# A minibinder against a Legionella NifU-domain protein

The target was the NIF system FeS cluster assembly NifU N-terminal domain-containing protein from Legionella.

Target sequence: MIYNELVERCFFKPCHAGILDCSEPYTVHARAGYPGRSGHFDLYLQSDSGLIKKARFKAFGNPYLIAGLELLCEQVENSSLDGHPHFEHRELARRLDLPKNQQQLVFLIETGYLSAINHMKEKLGV

Starting binder: DREIAEAIKNFKKQRRKYRRSPKKGQSPEARKALREAFLELIKLLEDFDDFWFDADDDDEEEEQ

The two are predicted to dock like this:
């Protein structure tokens, strides 16, 4: 198989695929990507008491995009909102074993994540 | 292409079966079947990295 075990596992059965209801308290949404090039996704975050309680995504893209979003959601869920701005795009690329022509996916994921975090900070007044 | 369409249909069928497996003890048989269906599909595709998947099964009939 051309994808590593981690990518296959996350692609076959992502645990964080889905949406959140943005009418609920401290629940935000961000969209990133382009339908004609790298795929696109929606990322949802919900916080409570300074923690990211839920992270969910909807995605249309290749296995690397879907696996990367699953790993991001897995990493951020139950983490501190204040102490979790540290996005390690090089680490994510290494874990996915991204080929050179797919390296842009981690920056796309980062863009959506930082956008969602900024929306969350706006709702919190920070 | 009818052959590609059938491979996509089979992949989605095996993906649903695998995803319905018990959370803790994921079925090795269901994962193997899904991997085989996936490999068959990617053999039919010229530029697999540009072929896009929906992460969810929502394009399927009711999952009740």
């Amino acid at each position: 198989m051309i994808y590593n075990e981690l990518v296959e596992r996350c692609f076959f059965k992502p645990c964080h695929a889905g949406i959140l209801d943005c009418s609920e308290p401290y629940t935000v949404h961000a969209r990133a990507g382009y339908p004609g090039r790298s795929g696109h996704f929606d990322l949802y975050l919900q916080s409570d008491s300074g923690l990211i309680k839920k992270a969910r995504f909807k995605a249309f893209g290749n296995p690397y995009l879907i696996a990367g979003l699953e790993l991001l959601c897995e990493q951020v869920e139950n983490s501190s909102l204040d102490g979790h701005p540290h996005f390690e795009h090089r680490e994510l690329a290494r874990r996915l074993d991204l080929p050179k022509n797919q390296q842009q996916l981690v920056f796309l994921i980062e863009t959506g994540y930082l956008s969602a975090i900024n929306h969350m900070k706006e709702k919190l007044g920070v | 292409d009818r052959e590609i369409a059938e491979a996509i249909k089979n992949f989605k069928k095996q993906r649903r079966k695998y995803r319905r497996s018990p959370k803790k003890g994921q079925s090795p048989e269901a994962r193997k079947a899904l991997r085989e269906a996936f490999l068959e599909l990617i053999k039919l595709l010229e530029d697999f990295d540009d072929f896009w998947f929906d992460a969810d099964d929502d394009d399927e009939e009711e999952e009740q």

The structures and binding effects we will discuss all came from computed models of the complex, not from measurements.

## Around the target's Phe11 and Phe12

Our first mutant, F53K, ranked far lower than the starting design, our initial reference. In the binder's loop, Phe53 had rested against target Phe11 and Pro63 and made a backbone hydrogen bond with Gly61. With lysine, the binder could not be placed reliably, perhaps because a charge suited that nonpolar patch poorly.

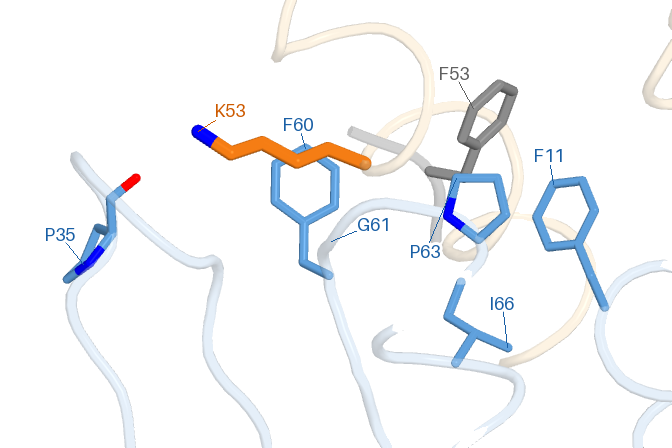
F53K laid onto the earlier pose, with the old side chain gray, the new one orange, and target residues including Phe11 and Pro63 blue. Here and below, any dashes link polar atoms that lie close in one sampled model; only those that persist from model to model count as bonds in the text.

R19Q, in the binder's first helix, was predicted to be neutral. Arg19 had hydrogen-bonded to the backbone of target Phe11 and Phe12. Glutamine kept the bond to Phe12, while binder Arg15 took over at Phe11, which may have compensated.

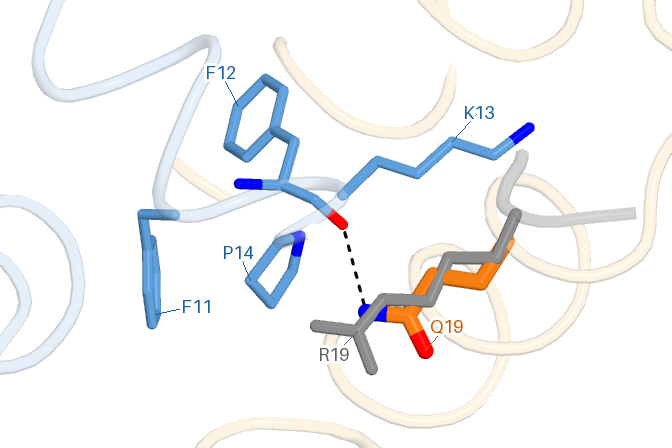
R19Q beside target Phe11, Phe12, Lys13 and Pro14.

Pairing R19L with R35K was predicted to be severely damaging. Binder Arg35, in the second helix, had formed a salt bridge with target Glu8 and touched Met1 and Phe12. No trustworthy pose emerged. Leucine's side chain cannot hydrogen-bond and lysine has less reach than arginine, so either replacement could have contributed.

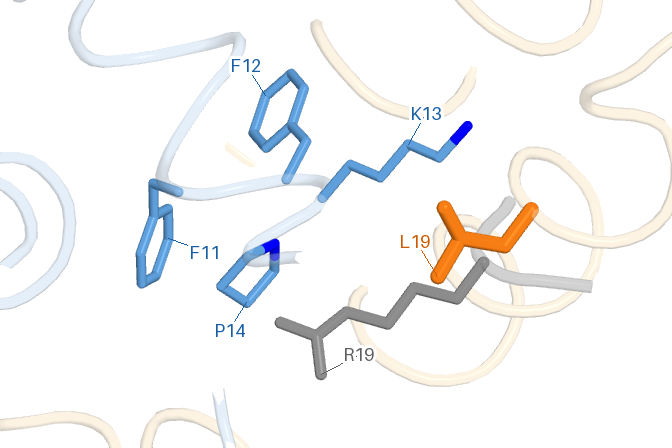
R19L near target Phe11, Phe12, Lys13 and Pro14.

## The binder's loops and first helix

The loop replacement F51Q ranked lower. Phe51 had only grazed target Gly61 and Asn62, whereas glutamine hydrogen-bonded to target Tyr3. However, binder Asp49 lost its backbone bond to target Asn62, and binder Arg19 its bond to target Phe11, possibly outweighing the gain.

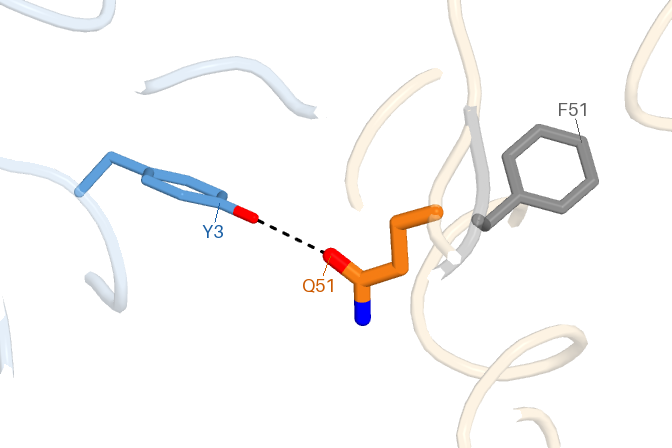
F51Q with target Tyr3.

Next door, W52L was predicted to be beneficial and became the reference. Tryptophan had spread across the target from Pro35 to Gly39, as well as Phe60 and Gly61. Leucine covered just Phe60, Gly61 and Asn62, while binder Arg31 and Ile42 gained packing on target Phe12 and Tyr3, respectively. Removing the bulky indole may have let the second helix settle better.

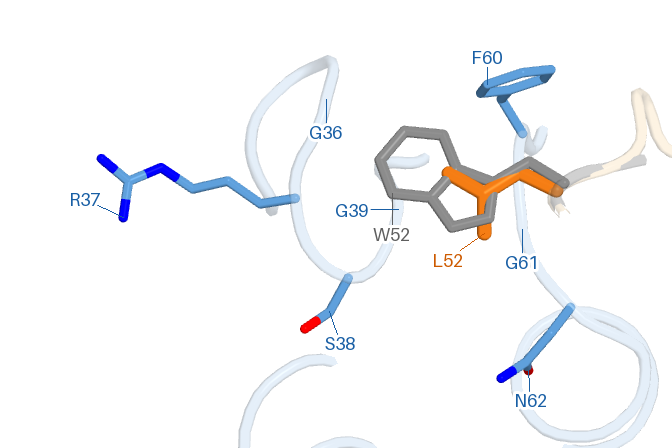
W52L among target Arg37, Gly39, Phe60, Gly61 and Asn62.

R19K with K24I left the ranking essentially unchanged. Lys19 stayed against target Lys13 and Pro14 but lacked arginine's hydrogen bonds, and binder Arg15 again reached the backbone of target Phe11. In the loop between the helices, Ile24 gave up only a glancing contact with target Lys13.

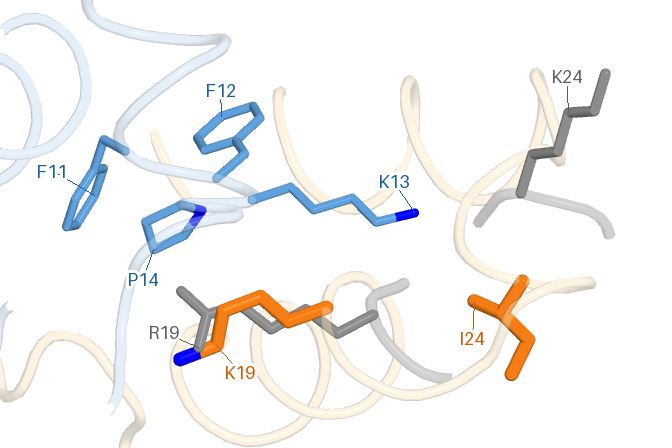
R19K and K24I with target Phe11 through Pro14.

The mutant combining F48P and E60D ranked higher, and both loop replacements joined W52L in the reference. Phe48 had leaned on target Tyr3 and Pro63, whereas proline merely brushed Tyr3, and binder Phe53 regained a contact with Pro63 lost after W52L. Binder position 60 had no lasting contact either way. Proline may have usefully stiffened the loop, but neither replacement was tested alone.

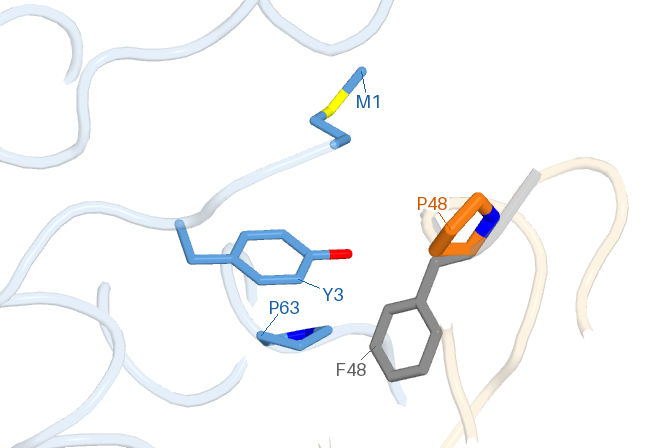
F48P near target Met1, Tyr3 and Pro63.

## Along the target strand from Phe57 to Phe60

Together, D54E and E61Q were predicted to be tolerated. Binder Glu54 lay against target Phe60 as aspartate had, keeping the same charge, while binder position 61 stayed free of steady contacts.

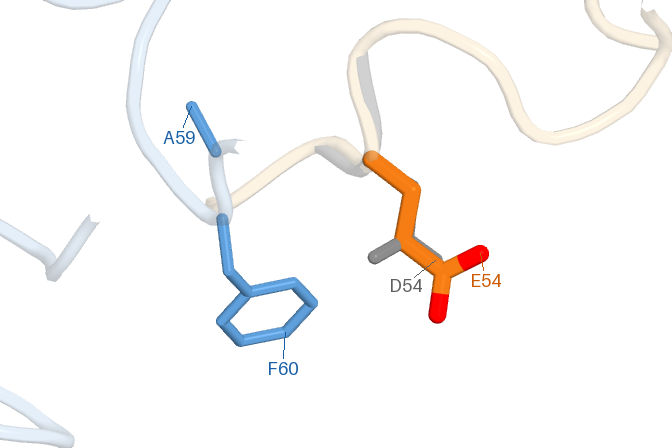
D54E beside target Ala59 and Phe60.

I42L plus A55I ranked level with the reference. Leu42, in the binder's second helix, reached target Tyr3. In the loop, Ile55 kept alanine's backbone bond to target Ala59 but traded contact with Ile66 for Pro14, Ala17 and the strand from Phe57 to Ala59. Notice that broader contact brought no predicted gain.

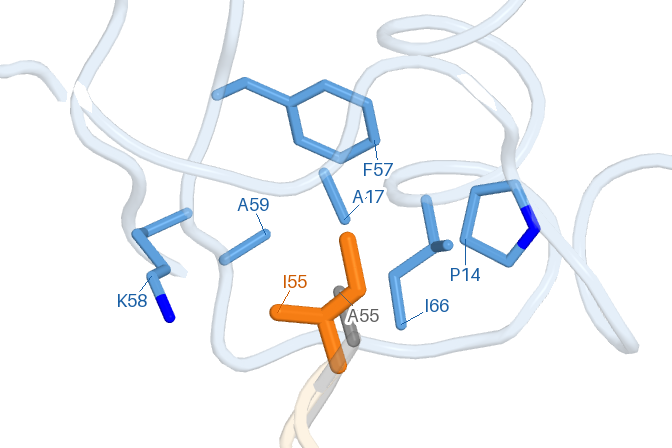
A55I with target Pro14, Ala17, Phe57, Ala59 and Ile66.

When A55I came with L52P, the mutant was predicted to be deleterious. Ile55 sat much as before, but Pro52 touched only target Phe60, losing leucine's contacts with Gly39 and Gly61. Proline's constrained backbone was the likelier cause, although it was never tested separately.

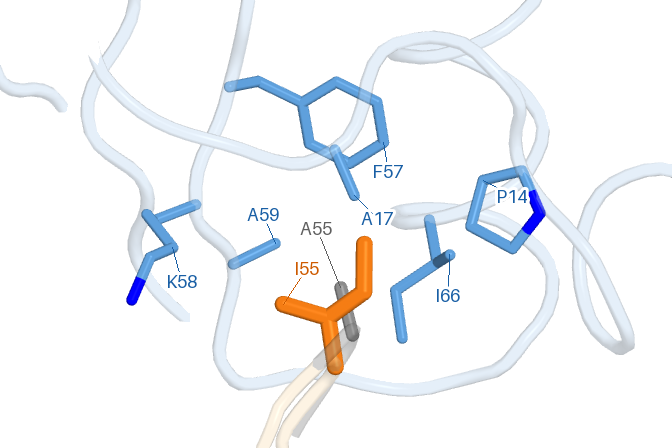
A55I, from the mutant with L52P, near target Pro14, Phe57 and Lys58.

E61Q alone made no appreciable difference to the ranking. Neither side chain engaged the target steadily, suggesting that this charge near the binder's end mattered little.

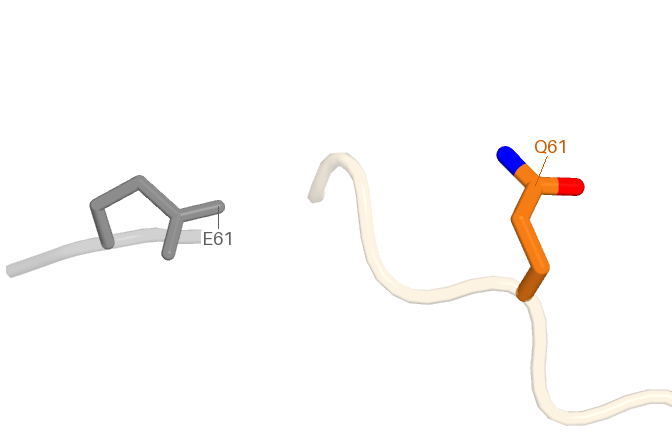
E61Q, with the old binder laid onto the new pose and no target residue close enough to draw.

For D54E alone, the prediction was neutral. The longer acid still met target Phe60, so this spot apparently accommodated either length.

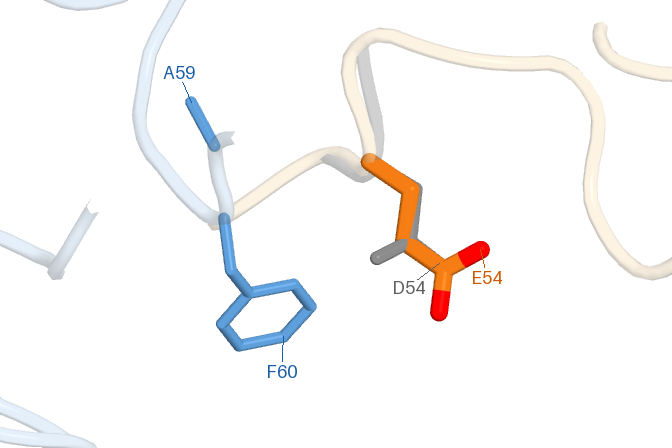
The single replacement D54E with target Ala59 and Phe60.

## The binder's loop and second helix

F53A ranked lower than the reference. Alanine preserved the backbone bond to target Gly61 and still touched target Phe11, but no longer reached Pro63. This suggested that the ring supplied packing that backbone pairing could not replace.

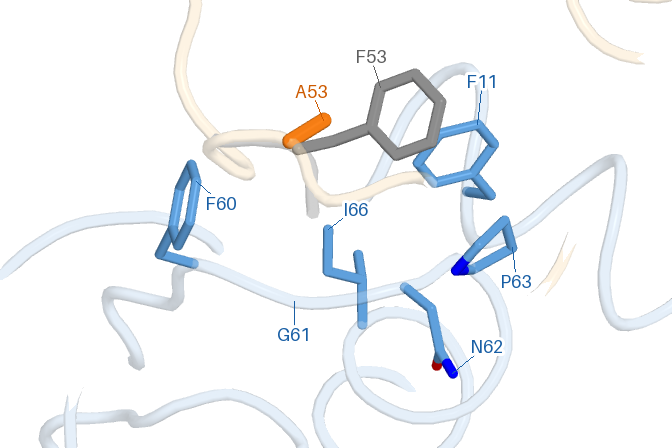
F53A among target Phe11, Gly61, Pro63 and Ile66.

Combining L52I with F53Q was predicted to be strongly deleterious. Ile52 stayed on target Phe60 and Gly61, exchanging Gly39 for Asn62. Gln53 held the backbone bond but lost target Pro63. A polar amide in a nonpolar site was a plausible cause, though the two effects were not separated.

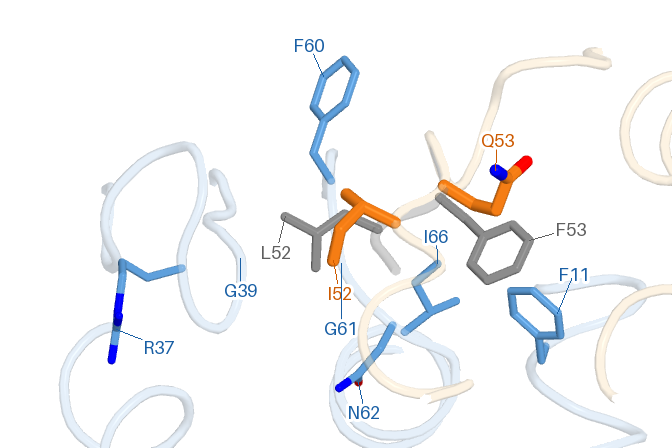
L52I and F53Q near target Phe11, Phe60, Gly61 and Asn62.

The mutant carrying R35F and A55Y ranked far lower. Phe35 touched target Met1 and Phe12 but could not keep the salt bridge to Glu8. Tyr55 hydrogen-bonded to the backbone of target Phe11, while binder Arg19 lost its bonds there and at Phe12. The missing charge, crowding by tyrosine, or both could have been responsible.

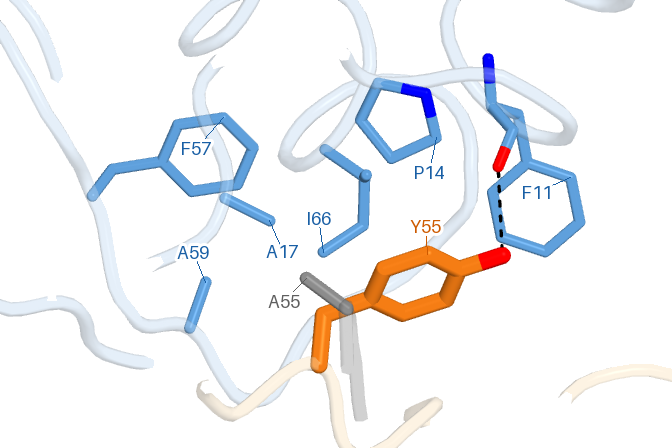
A55Y with target Phe11, Pro14, Ala59 and Ile66.

I42P was predicted to be highly damaging. Ile42 had hardly met target Met1, and the same held for proline. Yet binder Asp49 lost its hydrogen bonds to target Tyr3 and Asn62, along with its contact with Tyr64. Proline lacks the backbone hydrogen that helices rely on, so it probably distorted the second helix and shifted the following loop.

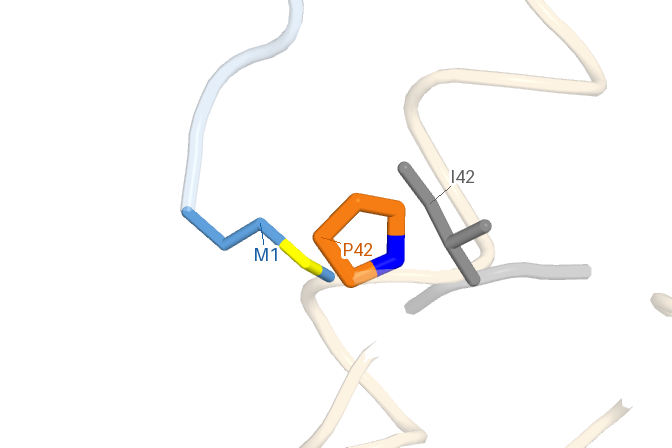
I42P beside target Met1.

## Beside the target's Gly39 and Gly61

L52Y together with F53N ranked far below the reference. Tyr52 added a hydrogen bond to the backbone of target Arg37 and contacts with Ser38 and Asn62. Asn53 stayed paired with target Gly61 but, like alanine and glutamine, failed to reach Pro63.

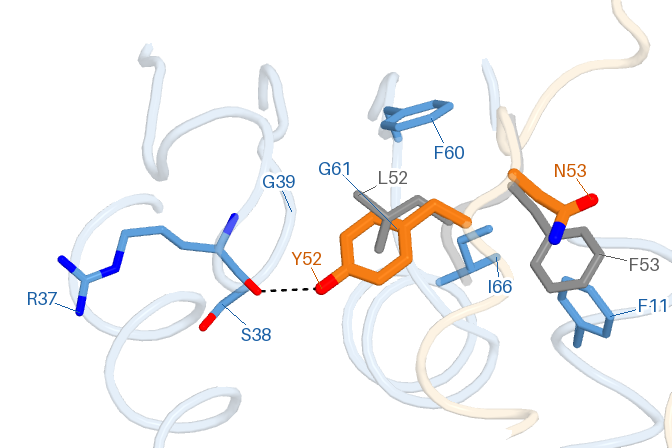
L52Y and F53N among target Phe11, Arg37, Phe60 and Gly61.

L52S was predicted to be tolerated. Serine lost target Gly39 but kept Phe60 and Gly61, so a hydrophobic side chain did not appear necessary here.

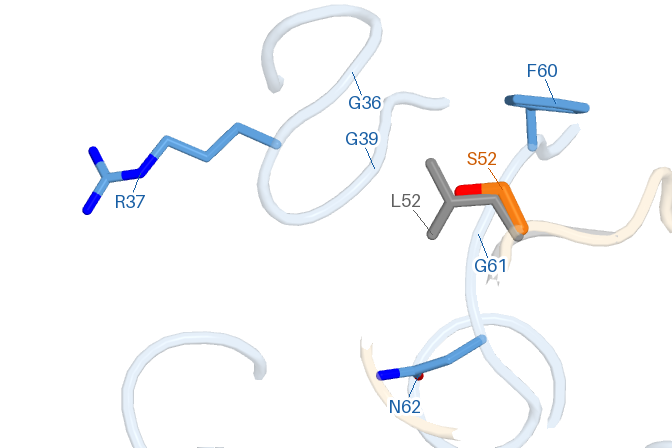
L52S near target Gly39, Phe60 and Gly61.

On its own, L52Y ranked alongside the reference. Tyrosine again bonded to target Arg37 and spread over Ser38 and Asn62, with no net gain. That pointed to F53N as the damaging member of the earlier pair. It also suggested that tryptophan's drawback had been its particular bulk or shape, since a smaller aromatic ring fitted.

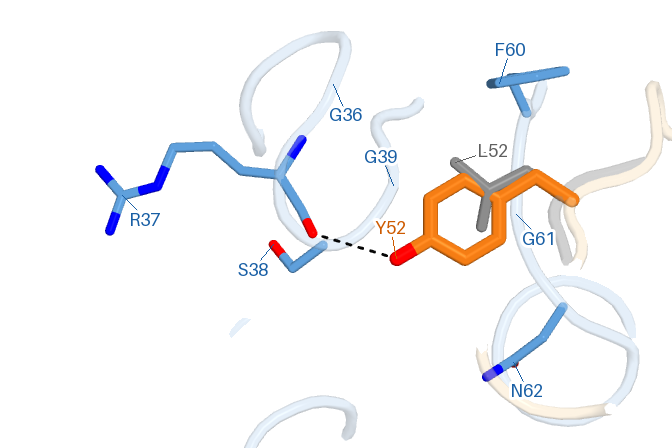
L52Y with target Arg37, Ser38, Gly39, Phe60 and Asn62.

## The interface as a whole

The best design carried W52L, F48P and E60D. It ranked far higher than the start, and its interface was predicted with confidence.

Final binder: DREIAEAIKNFKKQRRKYRRSPKKGQSPEARKALREAFLELIKLLEDPDDFLFDADDDDDEEEQ

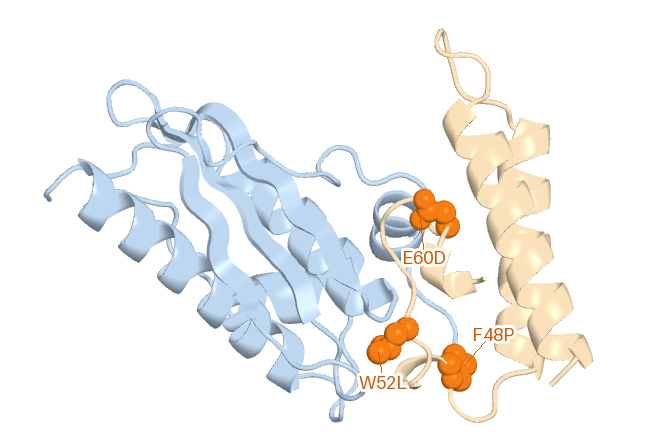
The final complex, with the target pale blue, the binder pale orange, and the side chains from W52L, F48P and E60D as orange spheres.

So what did this target want from a binder? The predictions favored nonpolar cover for target Phe11 and Phe12, supplied by binder Phe11, Tyr18, Leu34 and Phe38, although those positions were never varied. Around that patch, binder Arg35 paired with target Glu8 and binder Arg19 bonded to the target backbone. Glutamine or lysine could stand in at position 19, apparently with help from binder Arg15.

In the binder's loop, the predictions favored phenylalanine at 53, spanning target Phe11 and Pro63, with the backbones of binder positions 53 and 55 paired to target Gly61 and Ala59. Binder Asp49 held target Tyr3 and Asn62, and binder Asp56 formed a salt bridge with target Lys58. Binder position 52 accepted leucine, serine or tyrosine, 54 took either acid, and Pro48 was favored in company with Asp60.

The predictions argued against small or polar side chains at binder position 53, tryptophan at 52, glutamine at 51 and proline at helical position 42. With less certainty, because they came in pairs, they also discouraged leucine at 19, proline at 52, tyrosine at 55 and giving up Arg35.